# Replacements in a nanobody against Pcc1

The target was the transcription factor Pcc1 from Sordariomycetes.

Target sequence: MASTEVSFPCSISLSIPFPTPRLANVALKAISVDPELSPLVHRSMRTDGPALLVDYKATTNRMLRVATNSFMASLKLTTEVMEKMDADVLEAGVQDKQV

Starting nanobody, numbered sequentially along the chain: QVQLQESGGGLVQAGGSLRLSCAASGRTDSILIMGWYRQAPGKEREFVATITWNGRTLYADSVKGRFTISRDNAKNTVYLQMNSLKPEDTAVYYCAATNWYTPPSSWRSASLYPYWGQGTQVTVSS

Folding the sequences together gives this model.
């Protein structure tokens, strides 16, 4: 159909648990700075307590798969950075309390 | 459980300026997009401006170049600087907020915003 309307029939909803609501919010903000790759994909995000909720809508299943894979890569990087930052803070606190 | 409180409304002569404030309280760590709407007597509520947590903005065409939205994340407060005011700007101004982060195409929609303030009156006399 040669319509000017764009339909988004393909969708997926993701729920990503975090140890705390603070970490879920940090993750959302870190991931949200990535630009959307295509006008054929629509992402909506929010947190619900310690859960990061992500809704994708896409024009095709292939675009949905591309967007979802890109999201998982961003999530992995974000969680690795968060783990590094928390570990550094914890180590500094432990060193201050040496017996 | 977000509460929004507007302030800064009042009476001003055409060509004058006002600055509106909207302070958010409660679960403010989840607020990602805030904005301003207005409703004149006998008219539908209309979009004025919106700003995201990281400073992206969108304005209604009728206010571009005259109004500036800004935010202070430390105070959980959004401001609307209104310059070159016209009698047509007379309305109740409402602050709105959402915990969704969405593409700009959705920011004009009132349905995006579950949290609203009670409104502040702005009256521009000729």
């Amino acid at each position: 159909m040669a319509s000017t309307e764009v339909s988004f029939p393909c969708s997926i909803s993701l729920s990503i648990p975090f140890p705390t609501p603070r970490l879920a919010n940090v993750a959302l903000k870190a991931i949200s700075v990535d630009p959307e790759l295509s006008p054929l994909v629509h992402r909506s995000m929010r947190t619900d307590g310690p859960a990061l909720l992500v809704d994708y809508k896409a024009t095709t299943n292939r675009m949905l798969r591309v967007a979802t894979n890109s999201f998982m890569a961003s999530l992995k990087l974000t969680t690795e950075v968060m783990e590094k930052m928390d570990a550094d803070v914890l180590e500094a606190g432990v060193q201050d309390k040496q017996v | 459980q977000v509460q929004l409180q507007e302030s800064g409304g009042g009476l001003v002569q055409a060509g004058g300026s006002l600055r509106l404030s909207c302070a958010a309280s409660g679960r403010t760590d989840s607020i990602l997009i805030m904005g301003w709407y207005r409703q004149a007597p006998g008219k539908e509520r209309e979009f004025v401006a919106t700003i995201t947590w990281n400073g992206r903005t969108l304005y209604a065409d009728s206010v571009k170049g005259r109004f500036t939205i800004s935010r202070d994340n430390a105070k959980n407060t959004v401001y609307l600087q209104m310059n070159s005011l016209k009698p047509e700007d007379t309305a109740v101004y409402y602050c709105a907020a959402t915990n969704w982060y969405t593409p700009p195409s959705s920011w004009r929609s009132a349905s995006l915003y579950p949290y609203w303030g009670q409104g502040t009156q702005v009256t521009v006399s000729s």

Every structure and binding outcome here was predicted from a modelled interface, not measured.

## Histidine in place of Trp53

The binder bearing histidine in place of Trp53 was predicted to fall far short of the starting design. This CDR2 tryptophan had rested against Lys29 and Val33 on a target helix. The smaller ring may have covered them less well, but the mutant could not be placed reliably on the target.

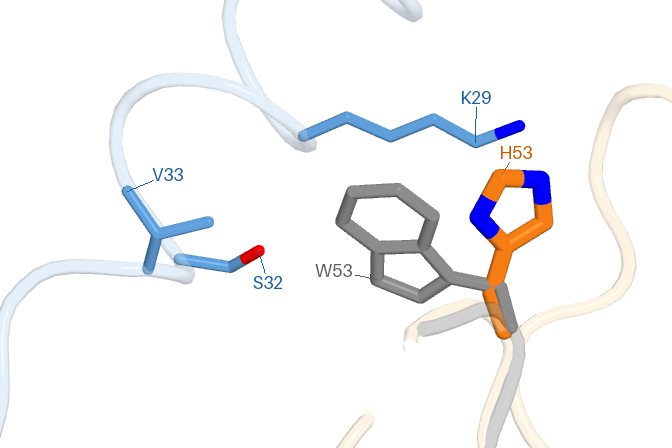
Histidine (orange) in place of Trp53 (gray), overlaid on the earlier pose, with target Lys29, Ser32 and Val33 (blue). Here and below, any dashes link polar atoms that lie close in one sampled model; the text follows the consensus of the predictions, so the two can differ.

## Glycine in place of Asp29, isoleucine in place of Leu32

Glycine in place of Asp29 with isoleucine in place of Leu32 produced much weaker predicted binding. In the binder's CDR1, the Asp29 backbone had hydrogen-bonded to target Asn25, while Leu32 lay against target Leu28. No dependable pose emerged, and either glycine's flexibility or isoleucine's branching could have been responsible.

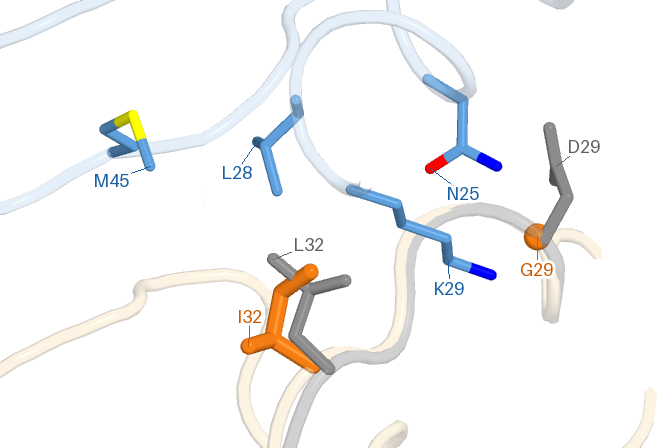
Glycine and isoleucine in place of Asp29 and Leu32, overlaid on the earlier pose near target Asn25 and Leu28.

## Valine in place of Leu32, serine in place of Trp53

With valine in place of Leu32 and serine in place of Trp53, the binder was modelled as a far looser partner. Both replacements shrank side chains that had covered target Leu28, Lys29 and Val33. Lost hydrophobic contact was a plausible cause, although the new pose was uncertain.

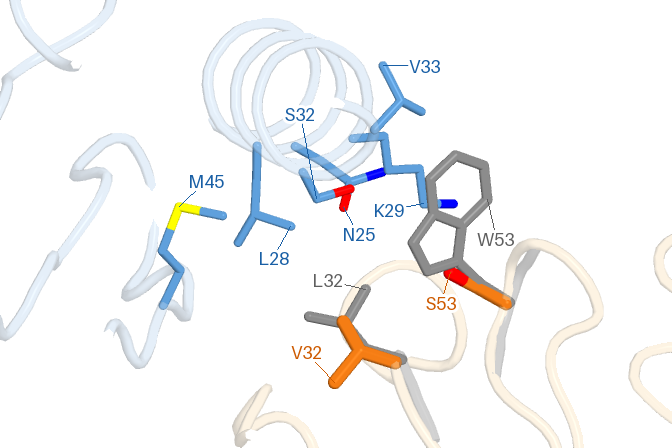
Valine and serine in place of Leu32 and Trp53, overlaid on the earlier pose near target Leu28, Lys29 and Val33.

## Tyrosines in place of Asp29 and Trp53

Tyrosines in place of the binder's Asp29 and Trp53 were predicted to be highly detrimental. The original residues had met the target helix at Asn25, Lys29 and Val33. Keeping an aromatic ring at position 53 was not enough in this pairing, and there was no trustworthy pose to show why.

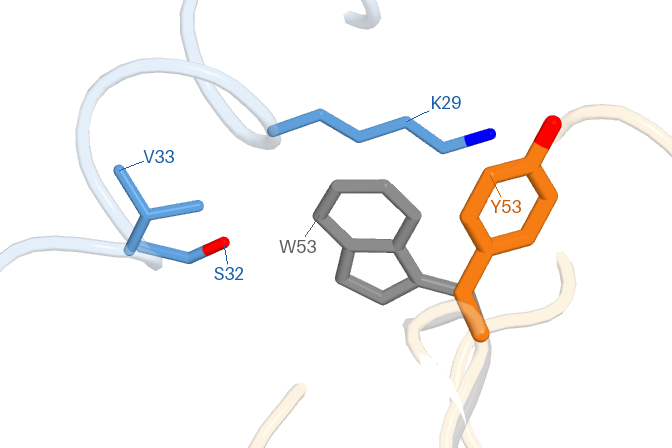
Tyrosine in place of Trp53, overlaid on the earlier pose near target Lys29, Ser32 and Val33.

## Lysine in place of Pro103

Predicted binding was weaker with lysine in place of Pro103. This CDR3 proline had leaned on His42 in a target strand. A long, flexible, charged side chain may have fitted poorly there, though its placement was unresolved. The starting sequence remained the working design.

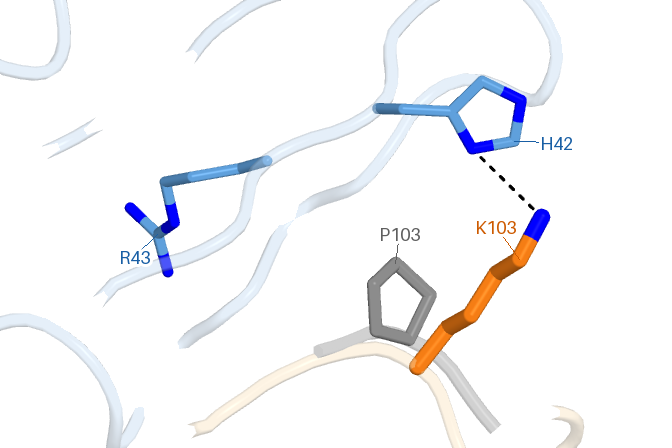
Lysine in place of Pro103, with target His42 and Arg43.

## Histidine in place of Trp53, asparagine in place of Pro103

The binder bearing histidine in place of Trp53 and asparagine in place of Pro103 outperformed the working design in the predictions. His53 traded tryptophan's packing for a hydrogen bond to target Ser32. Asn103 stayed against target His42 and added hydrogen bonds to the backbone of target Val41 and Arg43. Elsewhere, binder Arg56 gained a salt bridge with target Glu36, and binder Thr102 and Ser106 engaged target His42.

Since His53 alone had fared badly, asparagine apparently made the difference in that background, perhaps because its amide can both donate and accept hydrogen bonds along a strand. Both replacements were carried forward.

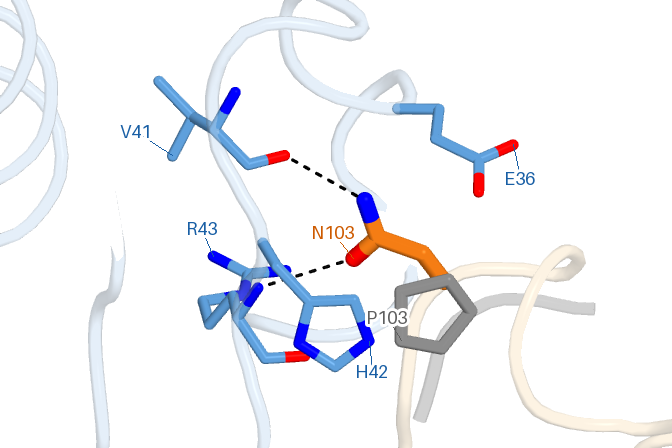
Asparagine in place of Pro103, with target Glu36, Val41, His42 and Arg43.

## Arginine in place of Tyr101

Arginine in place of Tyr101 produced much weaker computed binding. The CDR3 tyrosine had sat against target Ser32 and made a backbone-to-backbone hydrogen bond with target Met45. Arginine could in principle make that bond too, so the ring may have helped seat the loop. The mutant had no well-defined pose to check this against.

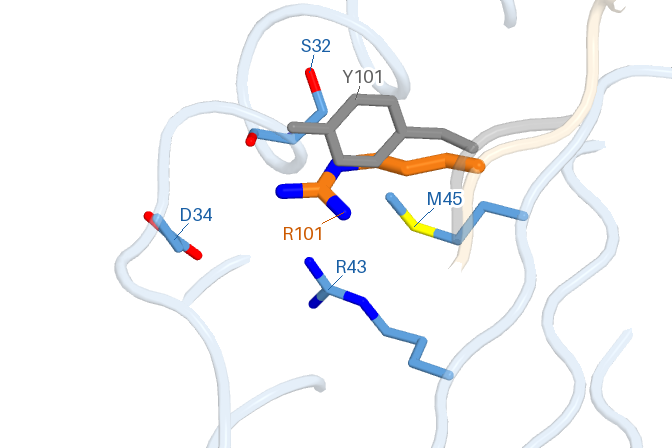
Arginine in place of Tyr101, overlaid on the earlier pose near target Ser32 and Met45.

## Glutamate in place of Asn99

With glutamate in place of Asn99, the binder became a far looser predicted partner. This CDR3 asparagine had only grazed target Met45, Arg46 and Thr47, and the mutant's position was uncertain, so contacts did not explain the loss. Asn99 may have supported the loop's shape.

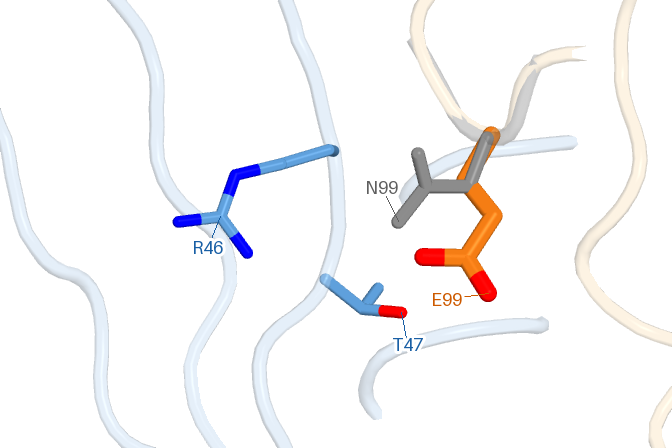
Glutamate in place of Asn99, overlaid on the earlier pose near target Arg46 and Thr47.

## Aspartate in place of Asn99, tyrosine in place of Ser105

Aspartate in place of Asn99 with tyrosine in place of Ser105 was predicted to harm binding severely. Ser105, also in CDR3, had only brushed target His42, and the mutant gave no reliable pose. An acid at position 99 again accompanied a loss, but tyrosine's bulk could also have mattered.

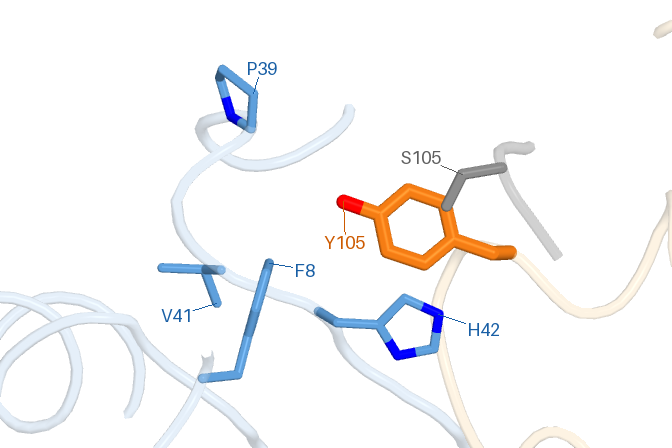
Tyrosine in place of Ser105, overlaid on the earlier pose near target Pro39, Val41 and His42.

## Leucine in place of Trp100

Predicted binding was about the same with leucine in place of Trp100. The CDR3 tryptophan had spread across target Ser44, Met45 and Arg46, and leucine still reached Ser44 and Arg46. The large ring therefore seemed dispensable, though leucine was not adopted.

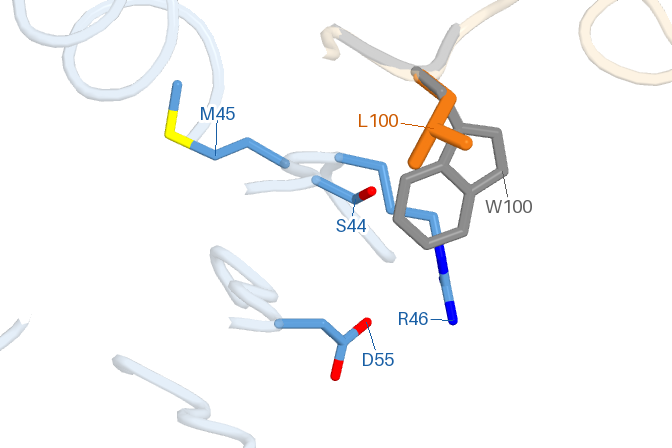
Leucine in place of Trp100, with target Ser44, Met45 and Arg46.

## Tyrosine in place of Asp29, glutamate in place of Trp100

The binder bearing tyrosine in place of Asp29 and glutamate in place of Trp100 was predicted to outperform the working design. Glu100 gave up packing against target Met45 and Arg46 but stayed against Ser44 and hydrogen-bonded to it, an interaction that suits a carboxylate. The backbone of binder Asp29 had by then been bonding to target Lys29, whereas Tyr29 only skimmed target Asn25 and Lys29. Neither replacement could be credited separately, and both were kept.

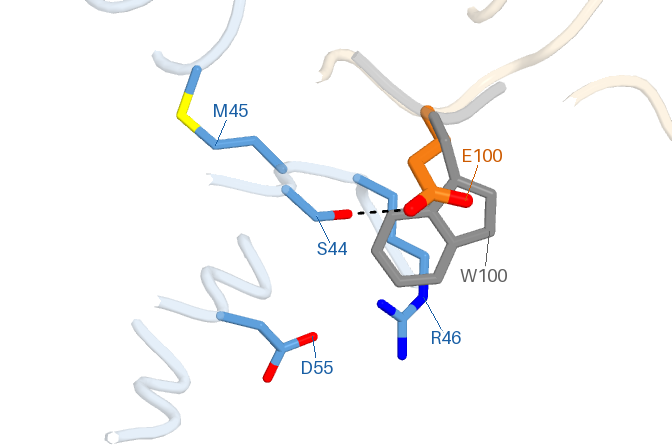
Glutamate in place of Trp100, with target Ser44, Met45 and Arg46.

## Glycine in place of Asn103

Glycine in place of Asn103 produced weaker modelled binding. The bonds to the backbone of target Val41 and Arg43 disappeared, leaving faint contact with target Glu36 and Arg43. Binder Thr102 and Ser106 also let go of target His42, suggesting that asparagine had helped position its neighbours.

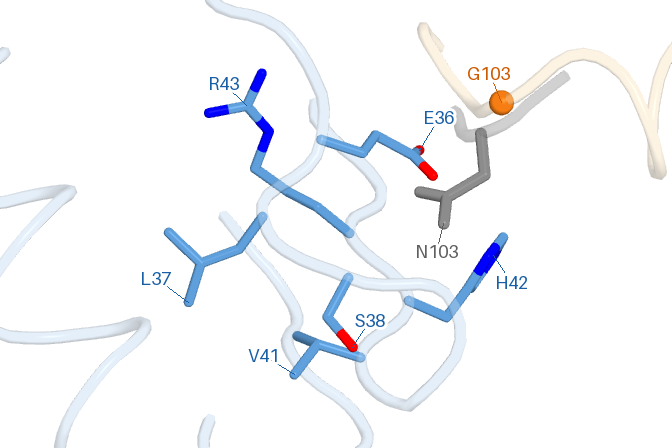
Glycine in place of Asn103, with target Glu36, Val41, His42 and Arg43.

## Threonine in place of Asn54, methionine in place of Asn103

With threonine in place of Asn54 and methionine in place of Asn103, the binder was expected to be a much looser partner. Position 54 in CDR2 touched the target helix only lightly, before and after. Met103 lay against target His42 but lacked asparagine's bonds to the strand. Binder Thr102 gained a bond to the target Arg43 backbone, yet it and Ser106 lost their hold on His42. The missing amide was a likely factor, though threonine could not be excluded.

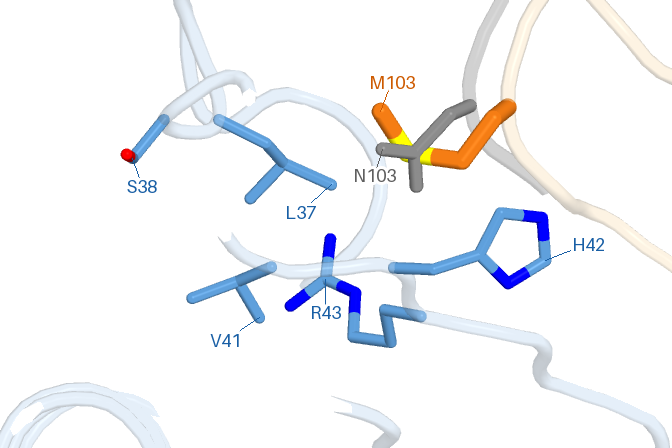
Methionine in place of Asn103, with target Val41, His42 and Arg43.

## Asparagine in place of Tyr29, glutamate in place of His53

Asparagine in place of Tyr29 with glutamate in place of His53 was predicted to be strongly detrimental. Binder position 29 remained in marginal contact. Glu53 stayed against target Lys29 and formed a salt bridge with it, but lost histidine's hydrogen bond to target Ser32. That may have been a poor trade, although the two replacements were not separated.

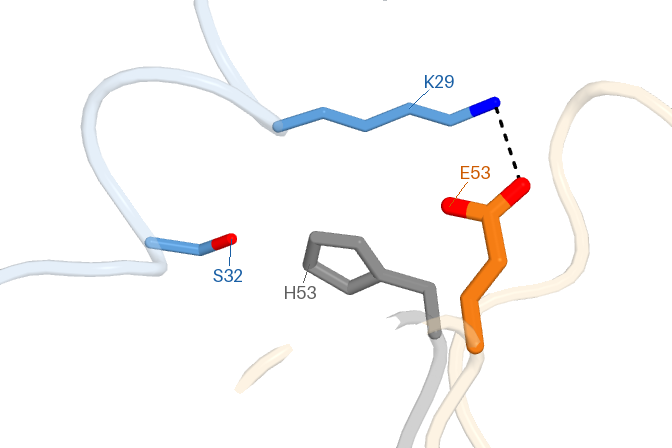
Glutamate in place of His53, with target Lys29 and Ser32.

## Serine in place of Pro104

Predicted binding was stronger with serine in place of Pro104. The CDR3 proline had made no lasting contact, whereas serine hydrogen-bonded to Glu36 in a target loop through both backbone and side chain. Binder Arg56 also settled against that glutamate. Serine offers a backbone NH and a hydroxyl, both absent from proline, which probably explained the gain. It joined the working design.

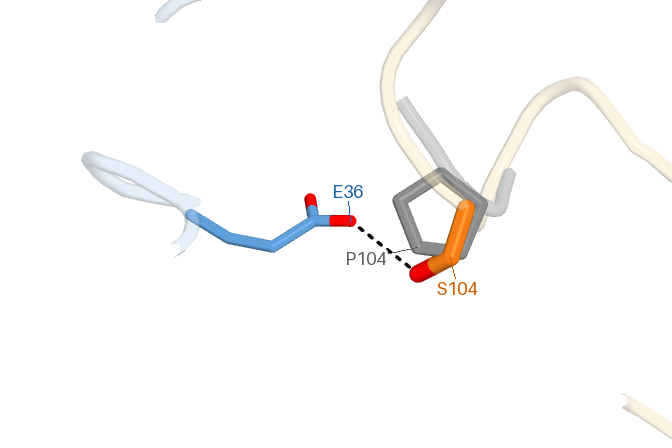
Serine in place of Pro104, with target Glu36.

## Leucine in place of Asn103

The binder bearing leucine in place of Asn103 was predicted to underperform the working design by a wide margin. Leucine pressed against target Glu36 and His42 but lost asparagine's bonds to the target backbone. Binder Arg56, Glu100 and Thr102 lost packing too, although Thr102 gained a bond to the target Arg43 backbone. Leucine resembles asparagine in shape, so the polar amide appeared to be what mattered.

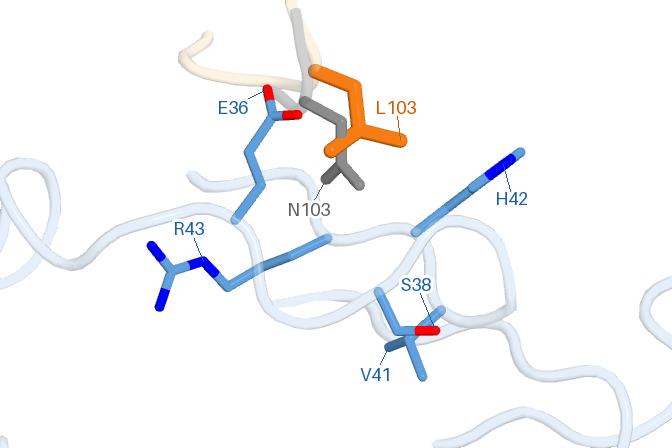
Leucine in place of Asn103, with target Glu36, Val41, His42 and Arg43.

## The final design

The best design carried Tyr29, His53, Glu100, Asn103 and Ser104 as its replacements. It was predicted to bind far better than the start, with a confidently modelled interface.

Final sequence: QVQLQESGGGLVQAGGSLRLSCAASGRTYSILIMGWYRQAPGKEREFVATITHNGRTLYADSVKGRFTISRDNAKNTVYLQMNSLKPEDTAVYYCAATNEYTNSSSWRSASLYPYWGQGTQVTVSS

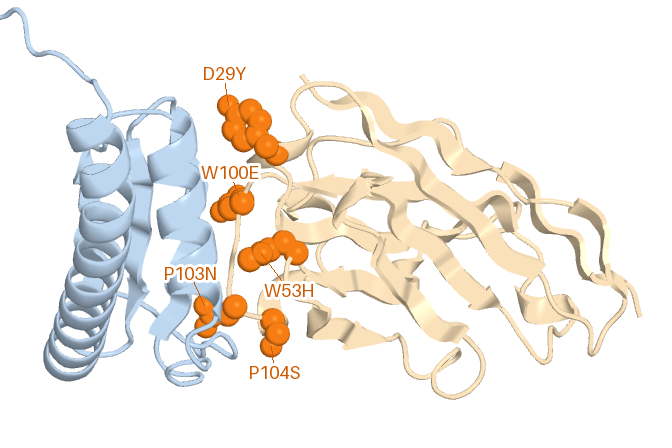
The final complex, with the target pale blue, the binder pale orange and the changed side chains as orange spheres.

## What Pcc1 wanted from a binder

Along the target strand from Val41 to Arg46, the predictions favored well-placed hydrogen bonds from CDR3: asparagine at 103 for the backbone, tyrosine at 101 pairing its backbone with target Met45, and serine at 106 for target His42. Position 100 accepted tryptophan, leucine or, alongside Tyr29, glutamate. Target Glu36 was served by a small hydrogen-bond donor at 104 and the positive charge of binder Arg56.

On the target helix, the favored design mixed packing with polar contacts. Binder Leu32 covered target Leu28 and Lys29, and binder Tyr29 ended up against target Asn25 with a backbone bond to Lys29. Binder His53 bonded to target Ser32, but appeared in improved designs only together with Asn103.

The predictions disfavored lysine, glycine or leucine at 103, arginine at 101 and glutamate at 99, as well as the paired replacements that removed binder Leu32 or put serine, tyrosine or glutamate at 53.